# Substitutions in a nanobody designed against a Devosia ester cyclase

The target was an ester cyclase from an unclassified Devosia.

Target sequence: MTDELLKQFYLHYIQAANARDFSAIADLISPDVTINGRSYRRDDVVDSLKSIVQAVPDFTWEVEELFVDDDRIAARLRDTGTPGQTWLGLESTGCRVDFTEFASYRIRDSRFAEMWFLMDYQAIARQLGVLP

Starting nanobody, numbered sequentially along the chain: QVQLVESGGGSVQAGGSLRLSCAASGSISGFNLTGWYRQAPGKQRELVAAIFSGDSTSYADFVKGRFTISRDNAKNTVYLQMNSLKPEDTAVYYCKAYEYRDSMFIDEADYWGQGTQVTVSS

Modelled complex:
Amino acid sequence: MTDELLKQFYLHYIQAANARDFSAIADLISPDVTINGRSYRRDDVVDSLKSIVQAVPDFTWEVEELFVDDDRIAARLRDTGTPGQTWLGLESTGCRVDFTEFASYRIRDSRFAEMWFLMDYQAIARQLGVLP
Amino acid sequence: QVQLVESGGGSVQAGGSLRLSCAASGSISGFNLTGWYRQAPGKQRELVAAIFSGDSTSYADFVKGRFTISRDNAKNTVYLQMNSLKPEDTAVYYCKAYEYRDSMFIDEADYWGQGTQVTVSS
């Protein structure tokens, strides 16, 4: 896949996530996928994304930087939303979160085969008022 | 599956002190959040104090410096030192732990203890 096609693949994935198009998201994930070095099923990833938007109905992923090389994607995202229920073990407080996510991926057969995520949990806790 | 067991509750006169313990059946060093909640009759459960994986701590405003949360990783135990107790501190106190592994979306878990009663007499 060319670098431009790989970038459009990723932007389509983010657009599908923001649109809550879980059928489209499922088509972009390999049946067996690794997340942060551990093995999962496609359905596990889709269910995780559903849980995020259930807890944070206005959750939005915004791509701020995007790099591609061969079969690899690296992204820096701005994630925003207001949790309406307990999320990540943190009670909702009515406060909005606005934080940085780093992610990287490997693509195989035009699907995500590896996904890596890092979210700033302490930043989320501070913004929710649980951590000073 | 981690189990949490609270101890150290009881009855005390106003102005007194108690130390609550929360013993975990497994390692606590990997928990993203460990904390104490309380619930008085007819009230909603509320956060009292929390300690995070980086040892940052948080306290509810009503604590006003009277309580201290700490942990001992070697004993897999989290403590709440409660000083200058007031009748309004009367509640069931619960230990909570939250963990995620390599993915915050897939392998997360909340663990709750059964609670320990604290009664503060005026």
């Amino acid at each position: 896949m060319t670098d431009e096609l790989l970038k459009q693949f990723y932007l389509h994935y983010i657009q599908a996530a923001n649109a809550r198009d879980f059928s489209a998201i499922a088509d972009l994930i390999s049946p067996d996928v690794t997340i942060n070095g551990r093995s999962y099923r496609r359905d596990d990833v889709v269910d995780s994304l559903k849980s995020i938007v259930q807890a944070v109905p206005d959750f939005t992923w915004e791509v701020e930087e995007l790099f591609v090389d061969d079969d690899r994607i690296a992204a820096r995202l701005r994630d925003t939303g207001t949790p309406g229920q307990t999320w990540l073990g943190l009670e909702s407080t009515g406060c909005r979160v606005d934080f940085t996510e780093f992610a990287s991926y490997r693509i195989r057969d035009s699907r995500f085969a590896e996904m890596w995520f890092l979210m700033d949990y302490q930043a989320i806790a501070r913004q929710l008022g649980v951590l000073p | 599956q981690v189990q949490l067991v609270e101890s150290g509750g009881g009855s005390v006169q106003a102005g007194g002190s108690l130390r609550l313990s929360c013993a975990a059946s497994g390692s606590i060093s990997g928990f993203n959040l460990t904390g104490w909640y309380r619930q008085a009759p007819g009230k909603q459960r509320e956060l009292v104090a929390a300690i995070f994986s980086g040892d940052s701590t948080s306290y509810a405003d009503f604590v006003k410096g009277r309580f201290t949360i700490s942990r001992d990783n070697a004993k897999n135990t989290v403590y709440l030192q409660m000083n200058s107790l007031k009748p309004e501190d009367t509640a069931v106190y619960y230990c909570k732990a939250y963990e995620y592994r390599d993915s915050m979306f897939i392998d997360e878990a909340d663990y709750w203890g059964q609670g320990t009663q604290v009664t503060v007499s005026s």

Every structure, gain, loss and neutral result described here was computed rather than measured.

## 1. Positions 58, 102, 103 and 105

The first variant changed the binder from S to N at position 58, D to E at 102, S to V at 103 and F to Y at 105. The modelled interface deteriorated sharply. Originally, S58 in CDR2 hydrogen-bonded to the backbone of target V130, while D102 and F105 in CDR3 lay against target N36 and M119, respectively. The variant could not be placed reliably, leaving the cause unresolved.

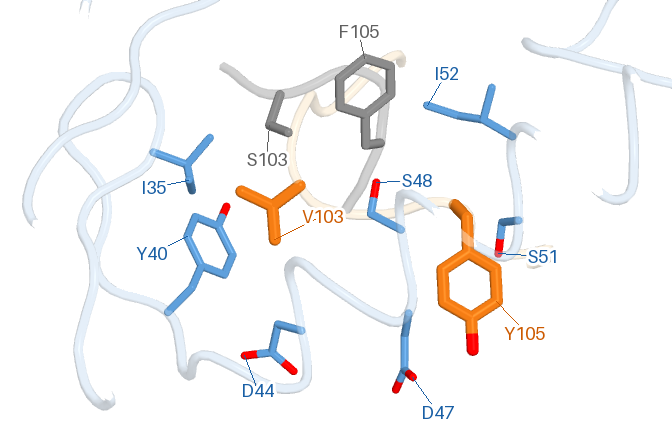
S to V at 103 and F to Y at 105, overlaid on the earlier pose near target I35, Y40 and S48, with old side chains gray, new ones orange and target residues blue. Here and below, any dashes link polar atoms that lie close in one sampled model; the discussion ignores those that don't recur across predictions.

## 2. Position 104

Changing M to T at position 104 in CDR3 was predicted to be damaging. Methionine had no consistent partner, and the shorter, more polar threonine only grazed target S48. These contacts did not explain the loss, and the starting design remained the running best.

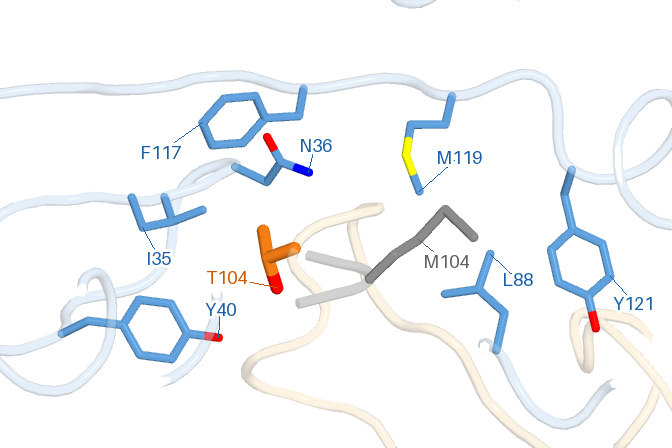
M to T at 104, with target I35, N36, F117 and M119.

## 3. Positions 52, 54, 100 and 104

This variant combined F to I at position 52, G to N at 54, Y to M at 100 and M to T at 104. The modelled interface improved, and all four were carried forward. In CDR2, I52 kept the contacts with target Y121 and L131 and exchanged A125 for Q122, while N54 found no stable partner. In CDR3, flexible M100 replaced tyrosine against target Y121, and T104 brushed target I35 and N36. Since T104 alone had been unfavorable, the other substitutions probably outweighed or altered its effect.

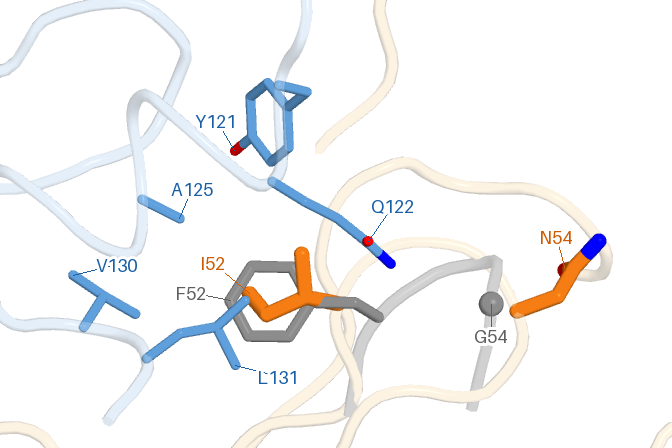
F to I at 52 and G to N at 54, with target Y121, Q122 and L131.

## 4. Positions 32, 58 and 106

Substituting N to L at position 32, S to V at 58 and I to T at 106 was predicted to be severely damaging. In the running best, I106 rested on a largely nonpolar patch formed by target I35, Y40, V45 and S48. Threonine may have covered it poorly, and valine could not reproduce the hydrogen bond of binder S58. Without a dependable pose, both explanations remained tentative.

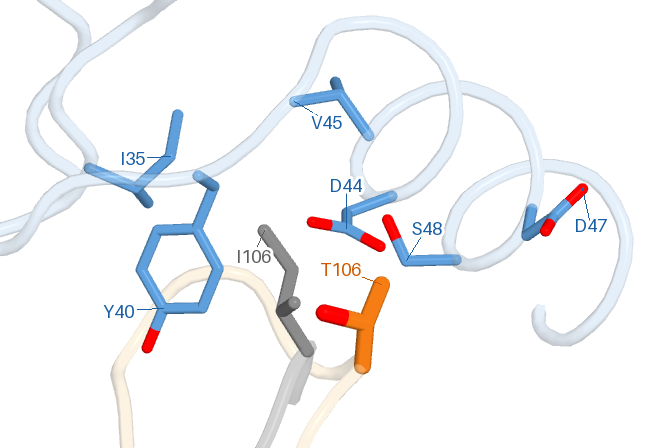
I to T at 106, overlaid on the earlier pose beside target I35, Y40, V45 and S48.

## 5. Positions 55, 56, 58 and 104

With D to Y at position 55, S to H at 56, S to W at 58 and T to L at 104, the modelled interface deteriorated greatly. Both binder serines had lain against target L131, with S56 also hydrogen-bonding to target Q122. Bulky rings might have crowded this edge of CDR2, although no reliable arrangement emerged to show it.

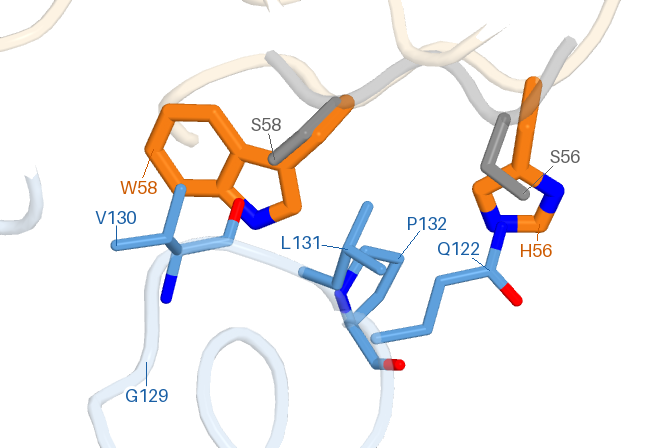
S to H at 56 and S to W at 58, overlaid on the earlier pose near target Q122, V130 and L131.

## 6. Positions 98, 105 and 106

The CDR3 substitutions Y to G at position 98, F to Q at 105 and I to V at 106 were predicted to be highly damaging. Binder Y98 had covered target L88, G89 and Y121, and binder F105 had met target S48, I52, L88 and M119. Each substitution removed nonpolar surface, a plausible reason why the complex became uncertain.

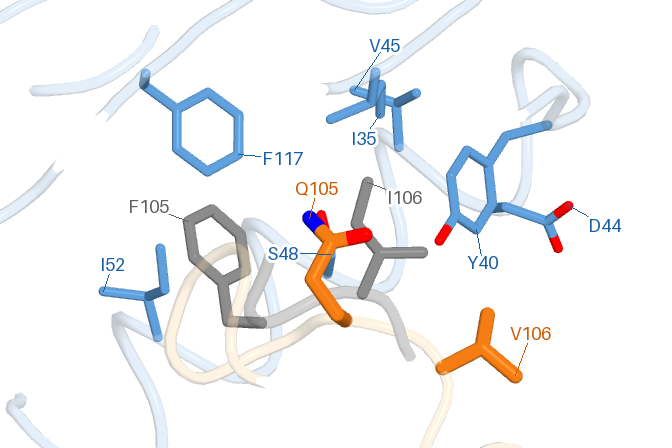
I to V at 106 and F to Q at 105, with target I35, Y40, S48 and I52.

## 7. Positions 56, 98 and 102

After S to G at position 56, Y to L at 98 and D to Y at 102, the modelled interface deteriorated markedly. The substitutions removed the hydroxyl bonded to target Q122, the ring against target L88 and the charge paired with target R38, respectively. Any of these could have mattered, as the variant's placement was unresolved.

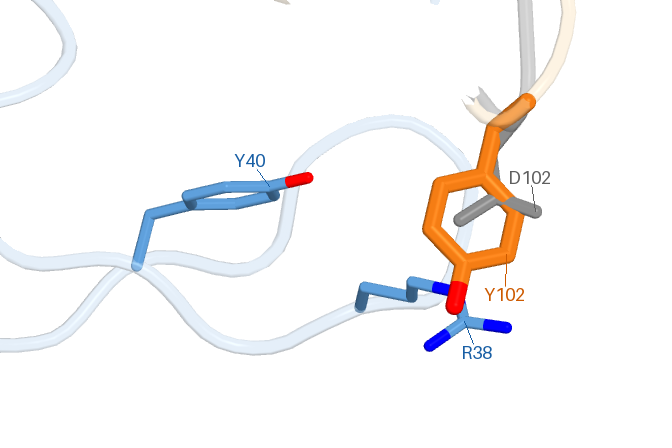
D to Y at 102, overlaid on the earlier pose beside target R38 and Y40.

## 8. Positions 32, 33 and 98

Combining N to I at position 32 and L to I at 33, both in CDR1, with Y to W at 98 was predicted to be strongly damaging. Binder I32 still met target Y121, I33 settled against target G89, and W98 kept the tyrosine's partners. Further along CDR3, D102 lost its backbone hydrogen bond to target N36, while T104 gained a hydrogen bond to target Y40. The loop may have shifted, but the contacts did not account for so large a loss.

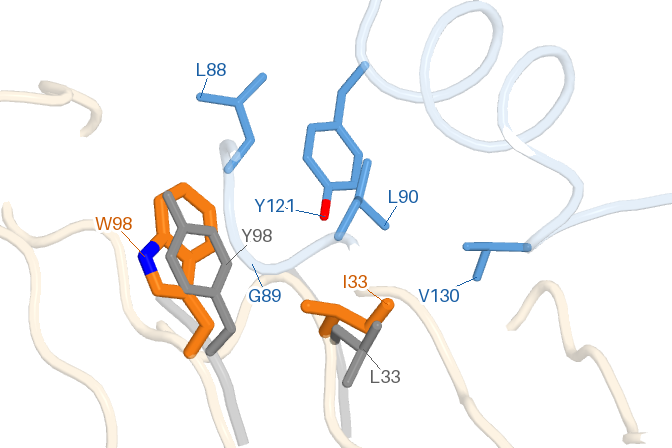
Y to W at 98 and L to I at 33, with target L88, G89 and Y121.

## 9. Positions 57, 58, 98 and 108

This variant carried T to D at position 57, S to L at 58, Y to E at 98 and E to S at 108. The modelled interface deteriorated severely, with no trustworthy pose. Binder T57 and E108 had made only glancing contacts. Likelier causes were the loss of the serine's hydrogen bond to target V130 or the new charge near nonpolar target L88.

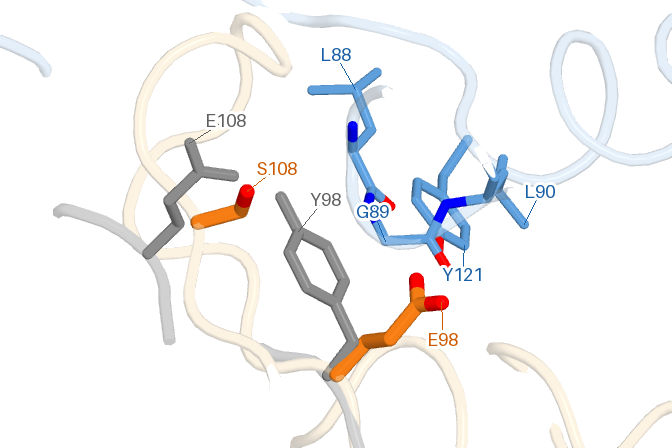
Y to E at 98 and E to S at 108, overlaid on the earlier pose near target L88, G89 and Y121.

## 10. Position 58

Changing S to G at position 58 was predicted to be advantageous, giving a new running best. Glycine surrendered the hydrogen bond to the target V130 backbone and only skimmed V130, L131 and P132. Meanwhile, binder N54 gained a hydrogen bond to target Q122, and binder I52 left target Y121. Removing the side chain may have let CDR2 settle more comfortably against the target's C-terminal tail.

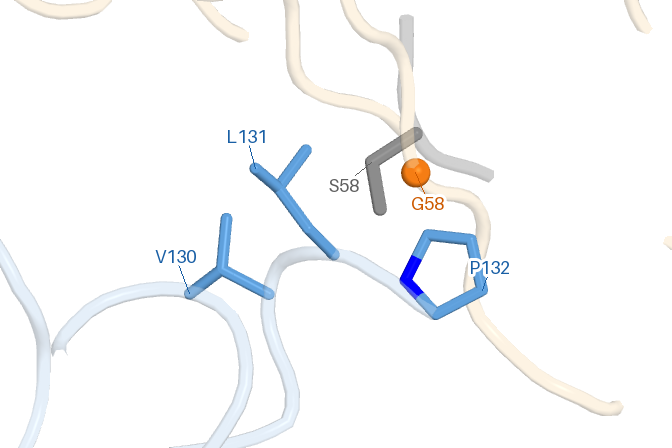
S to G at 58, with target V130, L131 and P132.

## 11. Positions 56, 58, 96 and 98

Together, S to R at position 56, G to Y at 58, K to H at 96 and Y to Q at 98 were predicted to be very damaging. Binder K96 had hydrogen-bonded to the target G89 backbone and formed a salt bridge with target E91. Shorter, mostly neutral histidine would struggle to do both, and CDR2 also gained bulk. The pose was too uncertain to distinguish these effects.

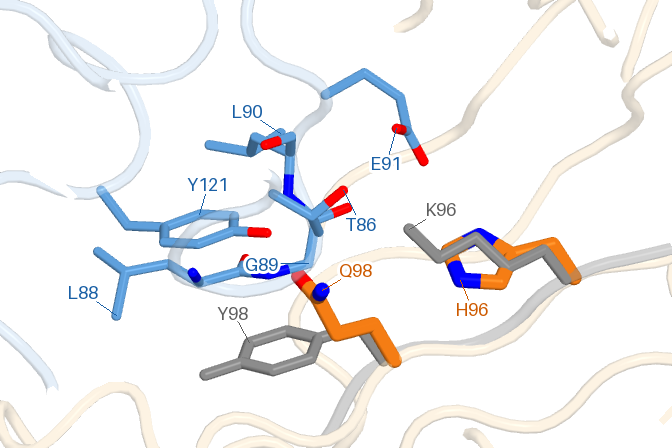
Y to Q at 98 and K to H at 96, overlaid on the earlier pose near target L88, G89 and E91.

## 12. Positions 32, 33, 59 and 98

With N to S at position 32, L to G at 33, Y to R at 59 and Y to H at 98, the modelled interface deteriorated steeply. Binder H98 hydrogen-bonded to the target L88 backbone, but positions 33 and 98 both lost contact with target Y121. Binder S103 also lost its backbone hydrogen bond to target N36, and binder R101 approached target R38. These losses and the neighboring positive charges may have outweighed the new bond.

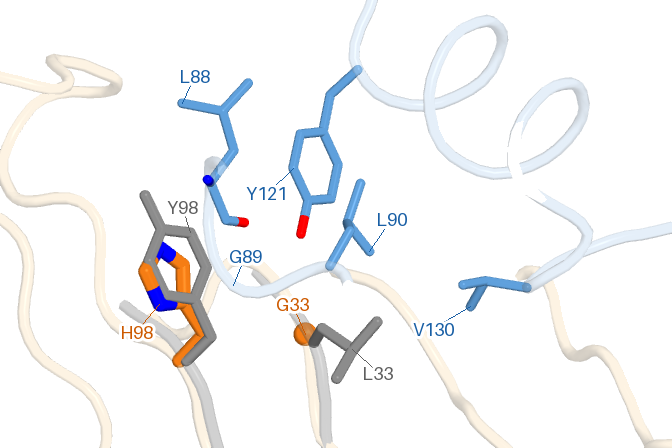
Y to H at 98 and L to G at 33, with target L88, G89 and Y121.

## 13. Positions 98, 103 and 110

The CDR3 substitutions Y to F at position 98, S to G at 103 and D to E at 110 were predicted to be advantageous and entered the running best. F98 stayed against target L88 and G89 but left Y121, G103 gave up the backbone hydrogen bond to target N36, and E110 remained peripheral. The benefit may have been indirect: framework Y37 gained a hydrogen bond to target E91, while binder T104 and I106 gained packing against target N36 and S48, respectively. No single substitution could be credited.

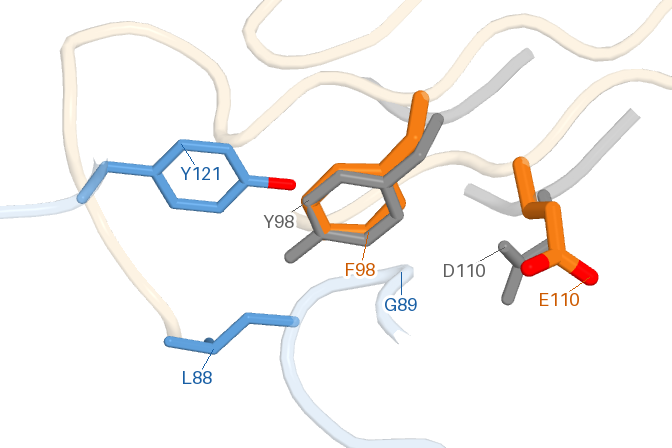
Y to F at 98 and D to E at 110, with target L88, G89 and Y121.

## 14. Positions 52, 54, 98 and 104

Four starting residues returned through I to F at position 52, N to G at 54, F to Y at 98 and T to M at 104. The modelled interface deteriorated. Binder F52 spread more widely, reaching target L90, Y121, A125 and V130, but G54 lacked the hydrogen bond to target Q122. Binder residue 104 moved from target I35 and N36 to F117 and M119, and binder D102 lost its salt bridge with target R38. Broader packing apparently did not repay the polar losses.

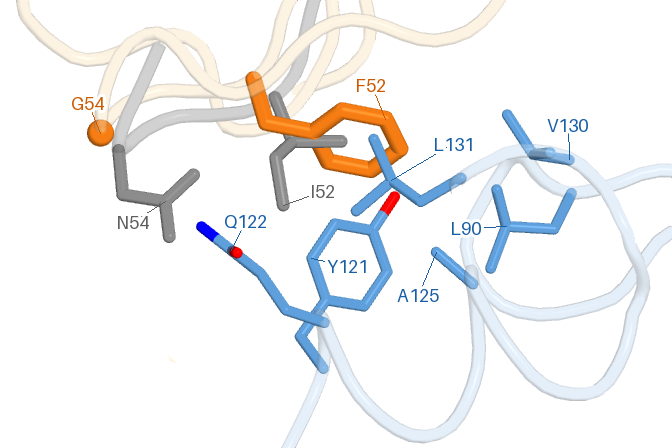
I to F at 52 and N to G at 54, with target Y121, Q122, A125 and L131.

## 15. Position 98

On its own, F to R at position 98 was predicted to be severely damaging. Arginine still lay against target L88 and G89 and added a hydrogen bond to the L88 backbone. However, binder K96 lost its salt bridge with target E91, and binder N54 its hydrogen bond to target Q122. A flexible positive side chain probably suited this spot near binder K96 less well than a neutral ring.

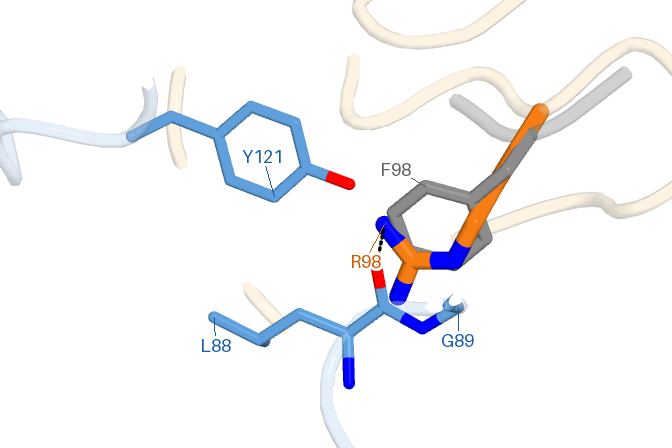
F to R at 98, with target L88, G89 and Y121.

## 16. Position 32

The CDR1 substitution N to D at position 32 was predicted to be tolerated, with essentially no change, and was not carried forward. Aspartate rested on target Y121 as asparagine had, and binder L33 gained contact with target L90. Their similar shapes may have mattered more than the difference in charge.

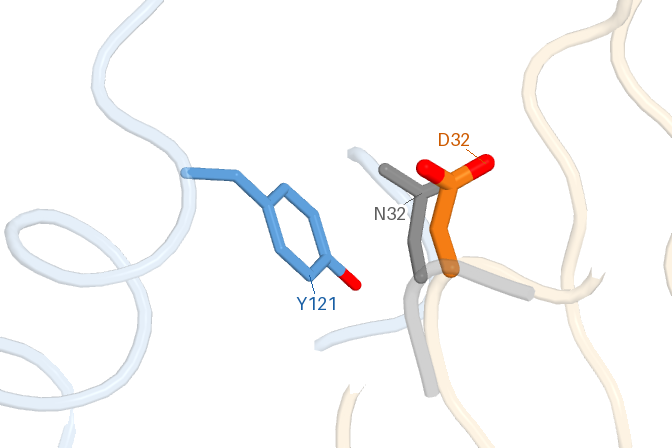
N to D at 32, with target Y121.

## 17. Positions 100, 102, 104 and 107

Following M to W at position 100, D to S at 102, T to M at 104 and D to N at 107, the modelled interface deteriorated. Binder W100 reached target L88 as well as Y121, and both S102 and N107 hydrogen-bonded to target Y40. These gains may not have offset losing the salt bridge to target R38 and the threonine's packing against target I35 and N36.

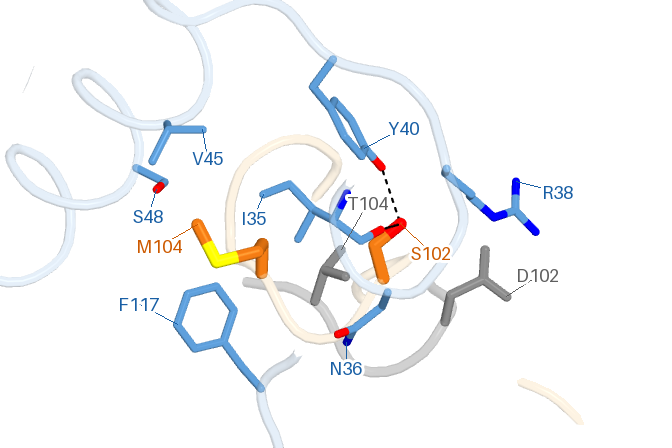
D to S at 102 and T to M at 104, with target N36, R38, Y40 and F117.

## 18. Position 103

Changing G to L at position 103 was predicted to be damaging. Glycine had only brushed target N36 and F117, whereas leucine made a backbone hydrogen bond to N36, so the contacts did not explain the result. Glycine's backbone freedom may have suited this part of CDR3.

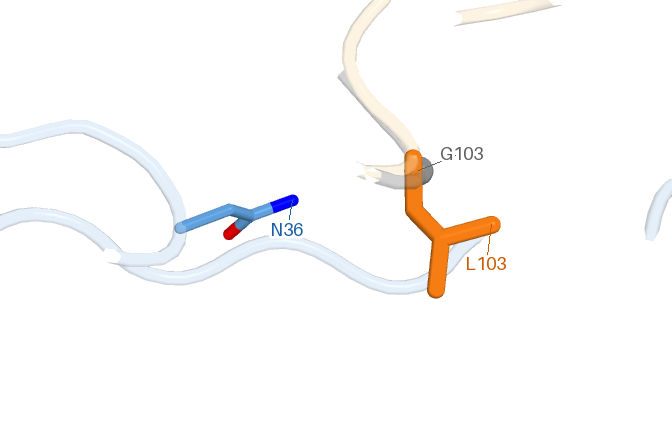
G to L at 103, with target N36.

## The final design and the target's preferences

Variant 13 was the overall best, with a confidently modelled interface that was greatly improved over the start. It carried I52, N54, G58, F98, M100, G103, T104 and E110, accumulated from variants 3, 10 and 13.

Final sequence: QVQLVESGGGSVQAGGSLRLSCAASGSISGFNLTGWYRQAPGKQRELVAAIISNDSTGYADFVKGRFTISRDNAKNTVYLQMNSLKPEDTAVYYCKAFEMRDGTFIDEAEYWGQGTQVTVSS

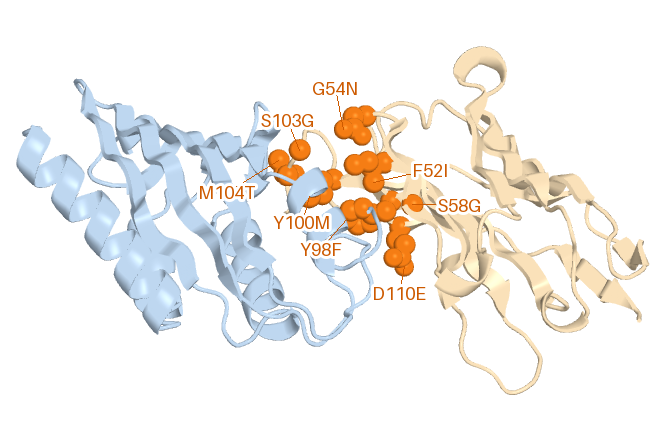
The final complex, with the target pale blue, the binder pale orange and side chains differing from the start as orange spheres.

The predictions favored a binder with nonpolar CDR3 side chains: F98 against target L88 and G89, M100 against target Y121, F105 against target I52, F117 and M119, and I106 against target I35, Y40 and V45. Complementary polar groups accompanied them, with acidic D102 facing target R38, and basic K96 and the Y37 hydroxyl facing target E91. In CDR2, they favored aliphatic I52 and small S56 against target L131, a hydrogen-bonding N54 beside target Q122, and glycine at 58. Most of these preferences were inferred from contacts and combined substitutions.

Single substitutions supported glycine over serine at 58, allowed asparagine or aspartate at 32, and argued against arginine at 98 and leucine at 103. Threonine at 104 was retained only in combination. Less directly, the predictions disfavored bulk at 56 and 58, smaller or more polar residues at 105 and 106, and loss of the charge pairs with target R38 and E91.